Mutating an antibody Fv against bacterial large ribosomal subunit protein uL23

Target, uL23: MAKSAYFEDIIMEPLLTEATWRLMEDNKYAFKVAFTANKIQIKRAVEGLFKVKVEKVWTANLKGKPRRERLTQMHGRTKRWRKAIVKLAPGNKIELVSSG

Starting Fv, numbered sequentially along each chain: VH: EVQLVQSGAEVKKPGESLKISCKGSGYTFTWYLIGWVRQMPGKGLEWMGIIFPGSSLKRYSPSFQGQVTISADKSITTAYLQWSSLKASDTAMYYCARQGIGAYSENLHWGQGTLVTVSS VL: DIVMTQTPLSSPVTLGQPASISCRSSQSLDYKDGPPRLYWLQQRPGQPPRLLIYEVSNRASGVPDRFSGSGAGTDFTLKISRVEAEDVGVYYCMQSRPPGSTFGGGTKVEIK

Predicted starting complex, target first:
Amino acid sequence: MAKSAYFEDIIMEPLLTEATWRLMEDNKYAFKVAFTANKIQIKRAVEGLFKVKVEKVWTANLKGKPRRERLTQMHGRTKRWRKAIVKLAPGNKIELVSSG
Amino acid sequence: EVQLVQSGAEVKKPGESLKISCKGSGYTFTWYLIGWVRQMPGKGLEWMGIIFPGSSLKRYSPSFQGQVTISADKSITTAYLQWSSLKASDTAMYYCARQGIGAYSENLHWGQGTLVTVSS
Amino acid sequence: DIVMTQTPLSSPVTLGQPASISCRSSQSLDYKDGPPRLYWLQQRPGQPPRLLIYEVSNRASGVPDRFSGSGAGTDFTLKISRVEAEDVGVYYCMQSRPPGSTFGGGTKVEIK
Repeated sequence: MAKSAYFEDIIMEPLLTEATWRLMEDNKYAFKVAFTANKIQIKRAVEGLFKVKVEKVWTANLKGKPRRERLTQMHGRTKRWRKAIVKLAPGNKIELVSSG
Repeated sequence: EVQLVQSGAEVKKPGESLKISCKGSGYTFTWYLIGWVRQMPGKGLEWMGIIFPGSSLKRYSPSFQGQVTISADKSITTAYLQWSSLKASDTAMYYCARQGIGAYSENLHWGQGTLVTVSS
Repeated sequence: DIVMTQTPLSSPVTLGQPASISCRSSQSLDYKDGPPRLYWLQQRPGQPPRLLIYEVSNRASGVPDRFSGSGAGTDFTLKISRVEAEDVGVYYCMQSRPPGSTFGGGTKVEIK
């Protein structure tokens, strides 16, 4: 199995909100990550995918959004997810480029 | 290859609505910003606003806040710029540009432009 | 918003001679962990803009080495060492610090 495929299972997509947008001035980047991923796995995945050195990782688990089933009127939630913020070592930047 | 293909030229009258499009291809649409830039005839470039289609985060230049709406439909990898009521002063060339959230220049690509003409 | 001021507004140049374009920002563009997000764009007549220089001094793919960028803080310069006919057009500086971008007013380079 390829390491890059494993890393893509951990780092799902960038998260860009008003708050996380401001973090980029401090070389910090936010991602939606696999709910079961720990800080070590996230660090390795970011370093492997983007060829950077990660200085620190923060995580938070977020609740799913409430939703309502129209046919049954029952209430539920979307899937839980995990947010990660990574700070890169000086001189490292994340490039979000696919080769074309 | 990365491509941004914009909708065709428009000729409109004041008061009409308009929605122009920018379709991205050759990259993962939800990982990049799309910005809109206005260039009035014979004038320079003016940043109008940006959207991150992955989360629908938007930012408008103060000059354009409330004047236009920026949106995206990630299922068809398309960003939009729209007016509810056009003015003659909206006559301009409009460009979309893809920009990464990192610092790399290779993430900056431009559409071919959409000429919008608003005249009575 | 960060205001970008370019000088000169017009730069008529004899073929083969150098051109220099200045860009000043209203705030420092210094970036804590890397070069400023300062770009130079070229817009040839009738064409969309294209990227020439990213992060102050790096040439984009396909840009001739006669183009160079420099600067720090609030003061940045684009130089064309030997202007060729294909260099005619308008040049813009652009800052791209999150959360937004702003452009300079443009400098028209033309052959006299």

All structures and mutation effects here are computational predictions, not measurements.

1. The first trial combines heavy-chain L33F/K58S with light-chain P99S. Leu33 and Pro99 rest against target Trp21, while Lys58 has no steady contact. With these mutations, the binder ends up with better predicted binding, and all three are kept. Phe33 reaches target Leu16, Trp21 and Met24, whereas both serines only graze the target. The larger ring probably fills this hydrophobic patch better, though this trial cannot apportion credit.

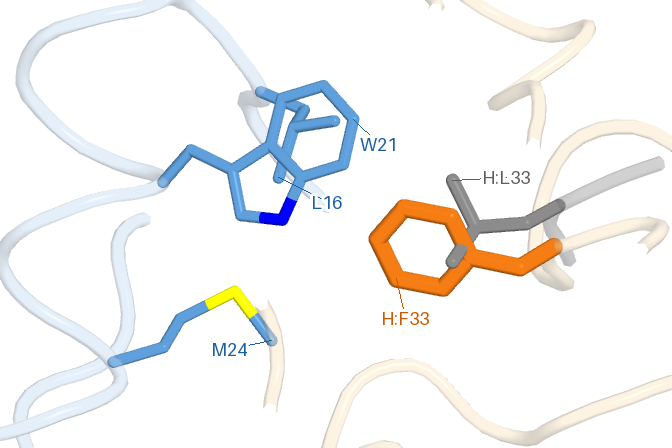
Heavy-chain L33F, with the old side chain gray, the new one orange, and target Leu16, Trp21 and Met24 blue. Each close-up shows one of several predicted models, with close polar atoms joined by dashes; the text goes by what most predictions agree on, which may be fewer bonds.

2. Next come heavy-chain R59Q/E106Y and light-chain G34M. Arg59 forms a salt bridge with target Glu18 and lies against Trp21, near Arg22; Glu106 sits near target Glu95, and Gly34 grazes target Gly91. Introduce these mutations and what you get is a large decline in predicted binding. No reliable pose emerges, so the missing salt bridge is only one possible cause.

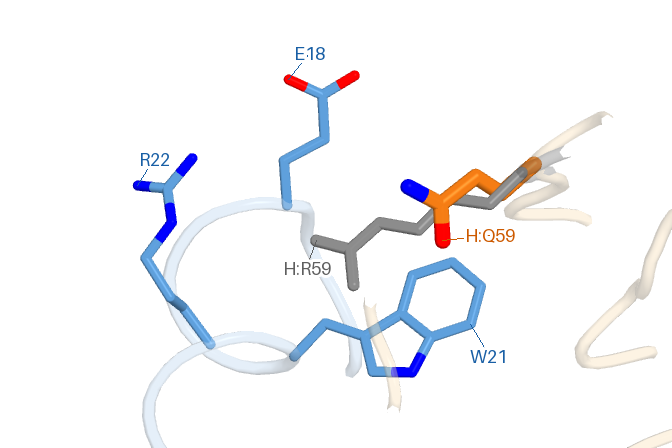
Heavy-chain R59Q beside target Glu18, Trp21 and Arg22.

3. Heavy-chain G102S adds a side chain where glycine only brushes target Met24, Tyr29 and Ile94. The variant's predicted binding outperforms the best design so far, and the mutation is kept. Ser102 hydrogen-bonds to target Tyr29 and the Ile94 backbone, and also contacts Lys93. Its small hydroxyl group appears to satisfy polar partners that glycine leaves unused.

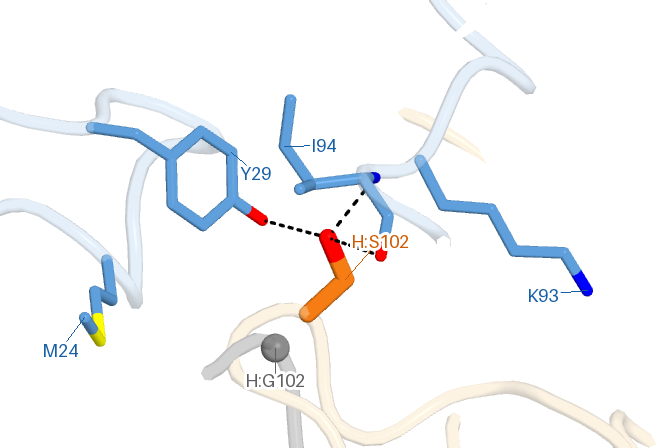
Heavy-chain G102S among target Met24, Tyr29, Lys93 and Ile94.

4. Heavy-chain I101P replaces a side chain lying against target Ile94. On assessment, the binder is predicted to underperform the best design so far. Pro101 only skims target Met24 and Tyr29, and heavy-chain Ser102 loses its hydrogen bond to that tyrosine. Proline's constrained backbone may pull its neighbor out of position.

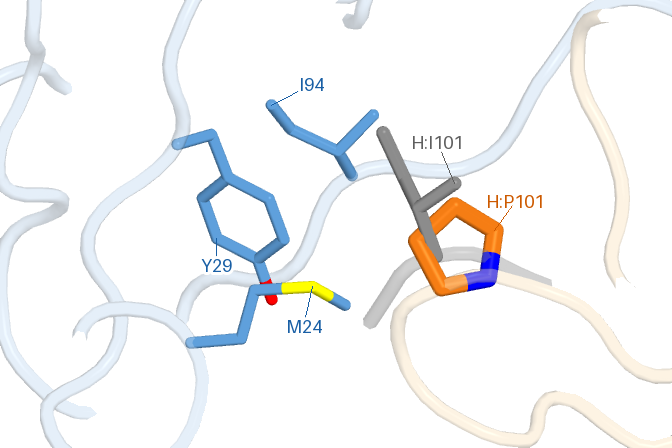
Heavy-chain I101P with target Met24, Tyr29 and Ile94.

5. Heavy-chain L57R/S102I accompanies light-chain D33S. Leu57 covers target Leu16, Thr17, Glu18 and Trp21; Ser102 bonds to target Tyr29 and Ile94; Asp33 engages target Asn27, Lys87 and Gly91. This form is predicted to grip the target far less tightly. It cannot be placed with confidence, perhaps because hydrophobic and polar contacts are removed together.

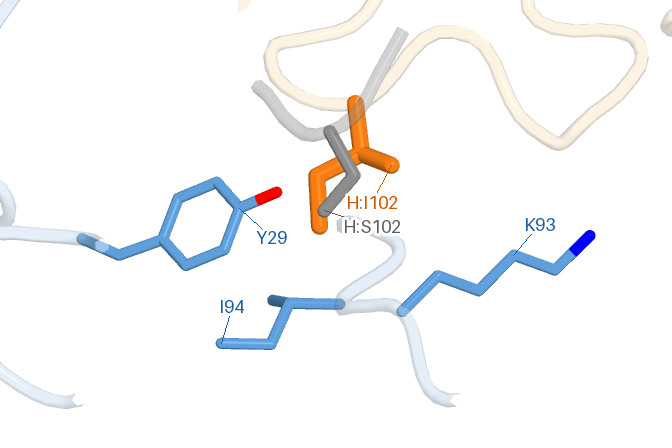
Heavy-chain S102I with target Tyr29, Lys93 and Ile94.

6. Heavy-chain F33L restores the original leucine where phenylalanine spans target Leu16, Trp21 and Met24. As for this reversion, the binder ends up with far worse predicted binding. Leu33 retains only target Trp21, and the bond from heavy-chain Ser102 to target Tyr29 disappears. This isolates the value of Phe33, whose ring likely both covers the patch and steadies nearby contacts.

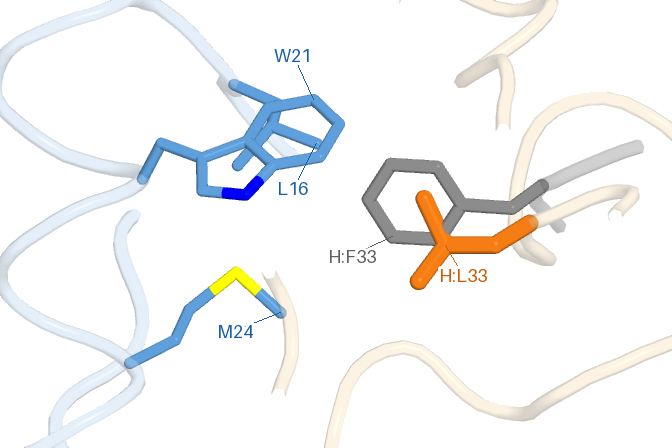
Heavy-chain F33L beside target Leu16, Trp21 and Met24.

7. This trial joins heavy-chain F52Y/I101S to light-chain S99G. Phe52 contacts target Pro14 and Leu16, Ile101 meets target Ile94, and Ser99 brushes target Trp21 and Glu25. Make these changes and the prediction is a steep decline in binding. The complex is too uncertain to read contacts from; added polarity at hydrophobic positions is a plausible cause.

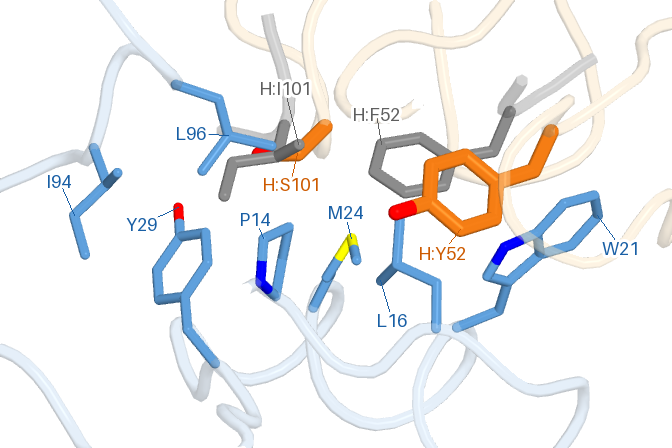
Heavy-chain F52Y/I101S amid target residues including Pro14, Leu16 and Ile94.

8. Heavy-chain S102P/S105G replaces two hydrogen-bonding serines: Ser102 bonds to target Tyr29 and Ile94, and Ser105 to target Glu95. In modelled binding, the variant underperforms the best design so far. Pro102 still touches target Tyr29 and Ile94 but bonds to neither, and Gly105 has no steady partner. Losing the hydroxyl groups probably outweighs the contacts gained nearby.

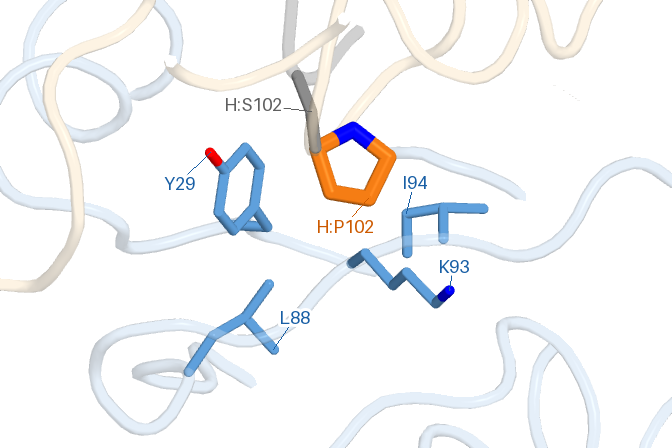
Heavy-chain S102P with target Tyr29, Leu88, Lys93 and Ile94.

9. Heavy-chain G26D/F52T alters a glycine that grazes target Ser98 and the ring lying over target Pro14 and Leu16. Once assessed, the binder falls far below the best design so far in predicted binding. No dependable pose is found. Threonine may be too small to replace the ring, but the aspartate could also contribute.

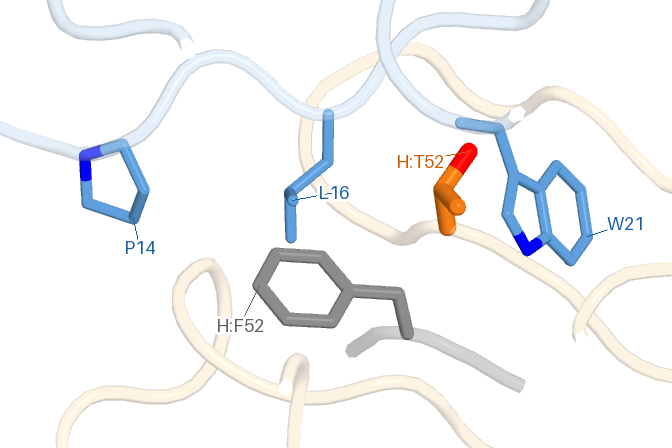
Heavy-chain F52T near target Pro14, Leu16 and Trp21.

10. Heavy-chain S102P now comes alone, replacing the serine that engages target Tyr29, Lys93 and Ile94. This form is expected to hold the target less tightly. Pro102 keeps only a packing contact with target Tyr29, and heavy-chain Ile101 loses target Ile94. Proline is thus unfavorable even with heavy-chain Ser105 intact, likely because it cannot donate hydrogen bonds.

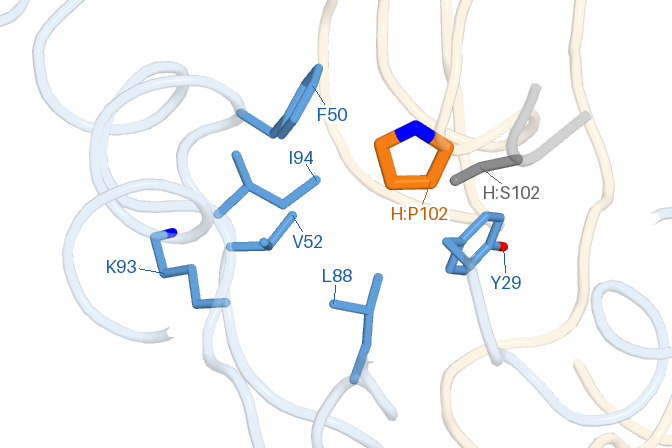
Heavy-chain S102P amid target residues including Tyr29, Lys93 and Ile94.

11. Heavy-chain Y104H/N107D changes residues in light contact with target Lys93 and Glu95, respectively. As for this pair, the binder ends up binding worse in the prediction. His104 settles against target Lys93, but heavy-chain Ser102 loses its bond to the target Ile94 backbone. Asp107 remains near target Glu95, so charge repulsion may play a part.

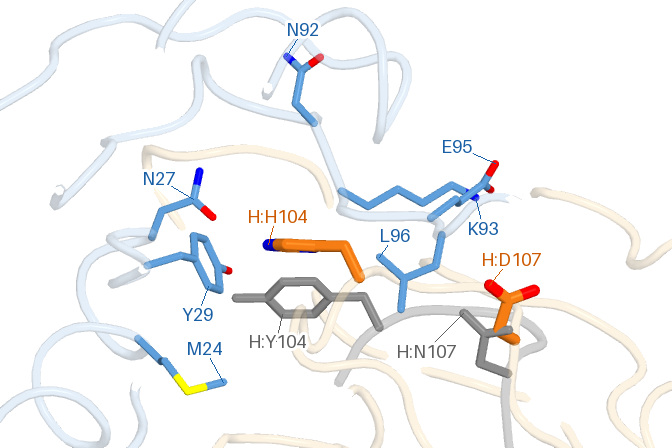
Heavy-chain Y104H/N107D with target residues including Tyr29, Lys93 and Glu95.

12. Heavy-chain I101L is paired with light-chain P35I. Ile101 contacts target Ile94, while Pro35 has no steady partner. Introduce both and what you get is an improvement in predicted binding, so both carry forward. Leu101 reaches target Pro14, Met24 and Ile94, and Ile35 meets target Gly91 and Lys93. Light-chain Ser99 gains hydrogen bonds to target Glu25, although light-chain Asp33 loses its salt bridge to target Lys87. Broader packing from either mutation, or both, may explain the gain.

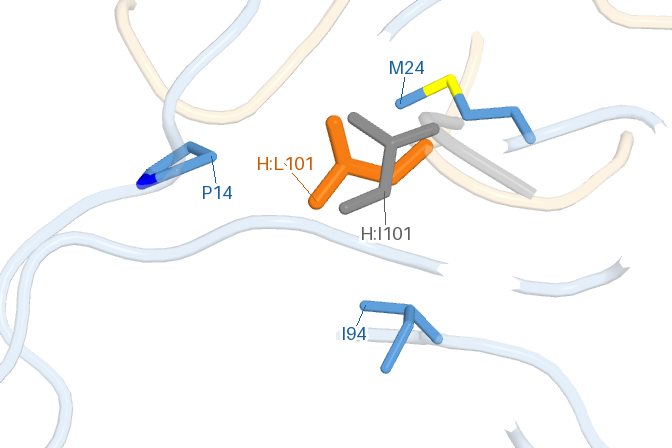
Heavy-chain I101L among target Pro14, Met24 and Ile94.

13. Heavy-chain G26A/F52R/S102D follows. Gly26 skims target Ser99, Phe52 covers target Pro14 and Leu16, and Ser102 bonds to target Tyr29 and Ile94. The variant's computed binding falls far short of the best design so far. Its placement is unresolved, but burying new charges at heavy-chain positions 52 and 102 would plausibly be costly.

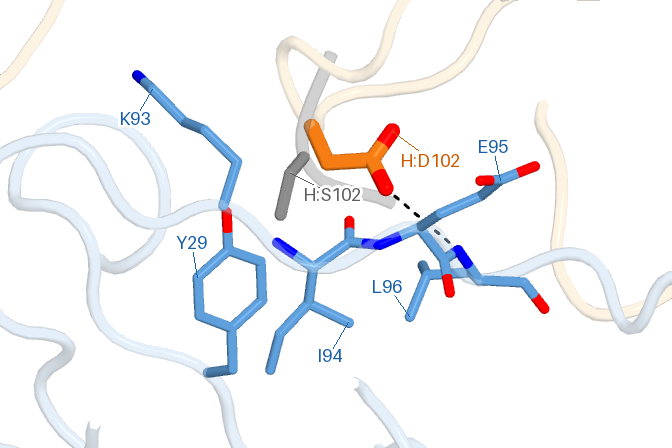
Heavy-chain S102D with target Tyr29 and Lys93 through Leu96.

14. Heavy-chain Y32I/S55F changes two partners of the target backbone: Tyr32 bonds to and rests against target Leu96, and Ser55 bonds to target Leu16. On assessment, the binder is predicted to trail the best design so far by a wide margin. No trustworthy pose results. Neither new side chain can hydrogen-bond, and the phenylalanine may also crowd the target.

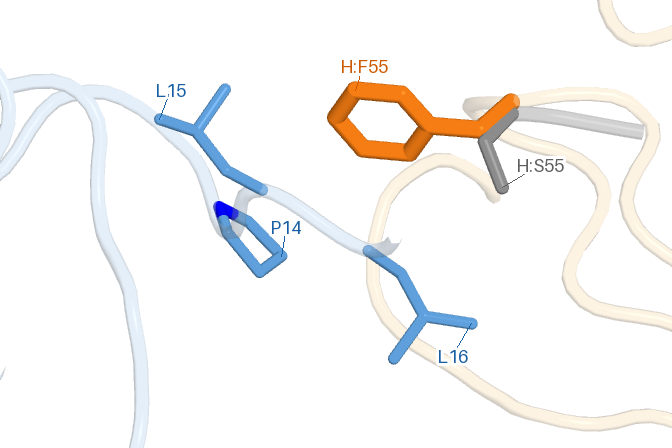
Heavy-chain S55F, laid onto the earlier design's pose, beside target Pro14, Leu15 and Leu16.

15. Heavy-chain W31M replaces the indole spread across target Glu13, Pro14, Phe31, Phe50 and Leu96. This form is predicted to grip the target much less tightly. Met31 keeps only target Pro14 and Leu96, and heavy-chain Asn107 loses its hold on target Glu95. A slim, flexible side chain apparently cannot cover this broad surface.

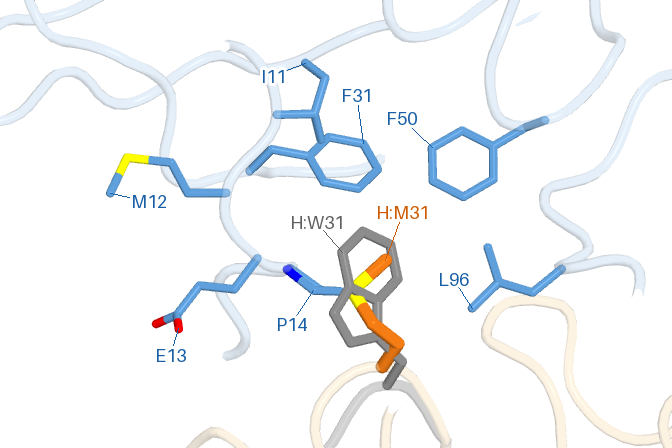
Heavy-chain W31M amid target residues including Pro14, Phe31, Phe50 and Leu96.

16. In heavy-chain F33R/L101H, the outgoing phenylalanine contacts target Leu16, Trp21 and Met24, and the leucine contacts target Pro14, Met24 and Ile94. With this pair, the binder ends up with far worse modelled binding. Its position on the target is uncertain. Charged or polar groups probably suit this hydrophobic center poorly.

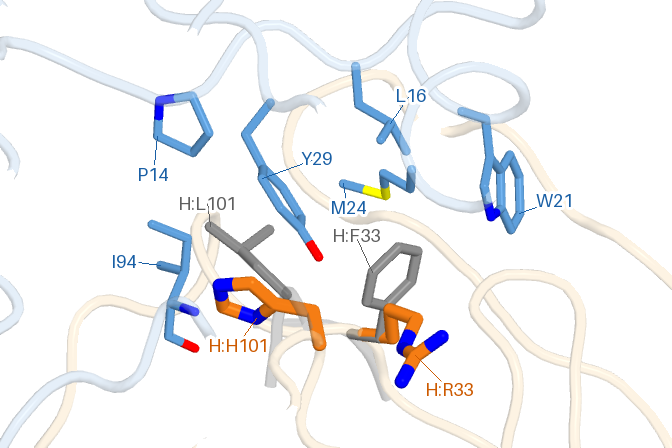
Heavy-chain F33R/L101H, laid onto the earlier design's pose, near target Pro14, Leu16, Trp21, Met24, Tyr29 and Ile94.

17. Heavy-chain L57T/R59V comes with light-chain I35Q. Leu57 spans target Leu16 through Glu18 and Trp21, Arg59 now contacts just target Trp21, and Ile35 meets target Gly91 and Lys93. Introduce the set and predicted binding declines sharply. The pose shifts: Thr57 merely grazes target Glu18, Val59 rests against that same residue, and Gln35 has no steady contact. Lost packing on both chains may unseat the binder.

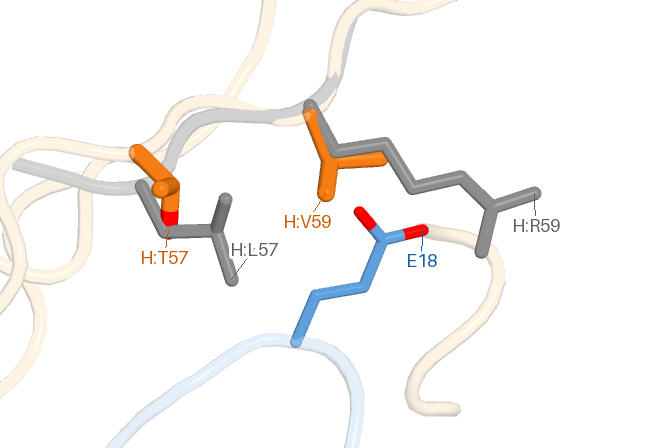
Heavy-chain L57T/R59V near target Glu18, with the old binder laid onto the new pose.

18. Heavy-chain W31Y puts another aromatic where tryptophan covers target Glu13, Pro14, Phe31, Phe50 and Leu96. The variant's predicted binding greatly underperforms the best design so far. Tyr31 gains a hydrogen bond to the target Met12 backbone but misses target Phe31 and Phe50. Methionine misses them too, suggesting that reaching these rings matters more than the added bond.

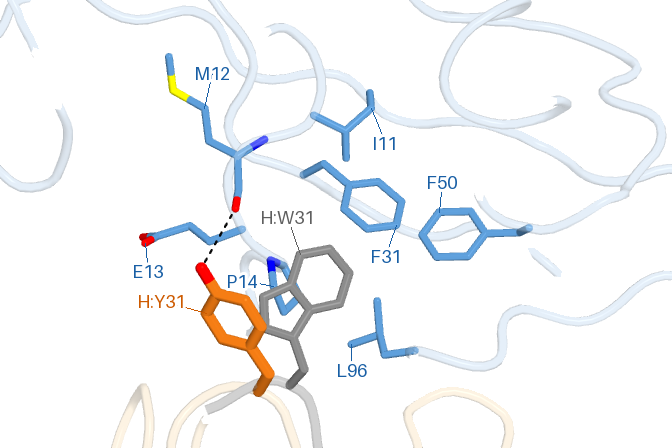
Heavy-chain W31Y amid target residues including Met12, Pro14, Phe31 and Phe50.

The overall best design comes from trial 12 and is predicted to bind far better than the start. It carries heavy-chain L33F/K58S/I101L/G102S and light-chain P35I/P99S.

Final sequence: VH: EVQLVQSGAEVKKPGESLKISCKGSGYTFTWYFIGWVRQMPGKGLEWMGIIFPGSSLSRYSPSFQGQVTISADKSITTAYLQWSSLKASDTAMYYCARQGLSAYSENLHWGQGTLVTVSS VL: DIVMTQTPLSSPVTLGQPASISCRSSQSLDYKDGIPRLYWLQQRPGQPPRLLIYEVSNRASGVPDRFSGSGAGTDFTLKISRVEAEDVGVYYCMQSRPSGSTFGGGTKVEIK

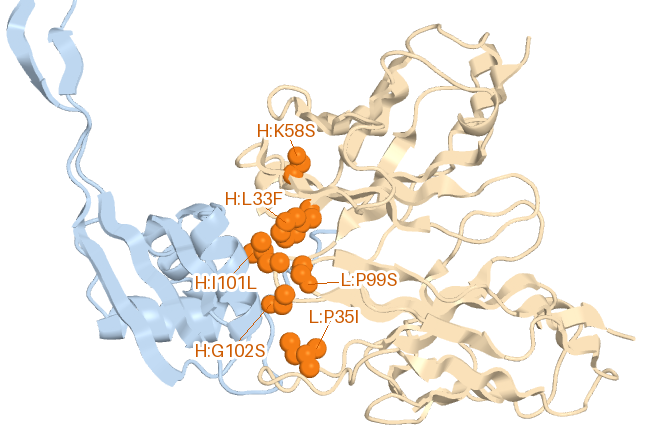
The final complex, with the target pale blue, the binder pale orange, and side chains that differ from the start as orange spheres.

Against uL23, the predictions favor a hydrophobic center with well-placed hydrogen bonds around it. Single mutations give the clearest support to three heavy-chain residues: the broad ring of Trp31 reaching target Phe31 and Phe50, aromatic Phe33 over target Leu16, Trp21 and Met24, and small, polar Ser102 bonding to target Tyr29 and the Ile94 backbone.

With less certainty, the combined trials favor nonpolar heavy-chain Phe52, Leu57 and Leu101 and light-chain Ile35, along with hydrogen bonds from heavy-chain Tyr32 and Ser55 to the target backbone and from heavy-chain Ser105 and Asn107 to target Glu95. The final model also pairs light-chain Glu55 with target Lys93 and light-chain Arg97 with target Glu25, though no trial mutates either.

The predictions disfavor smaller side chains at heavy-chain positions 31 and 33, proline at 101 or 102, and combinations that bring charge into the hydrophobic center or strip hydrogen bonds from its edge.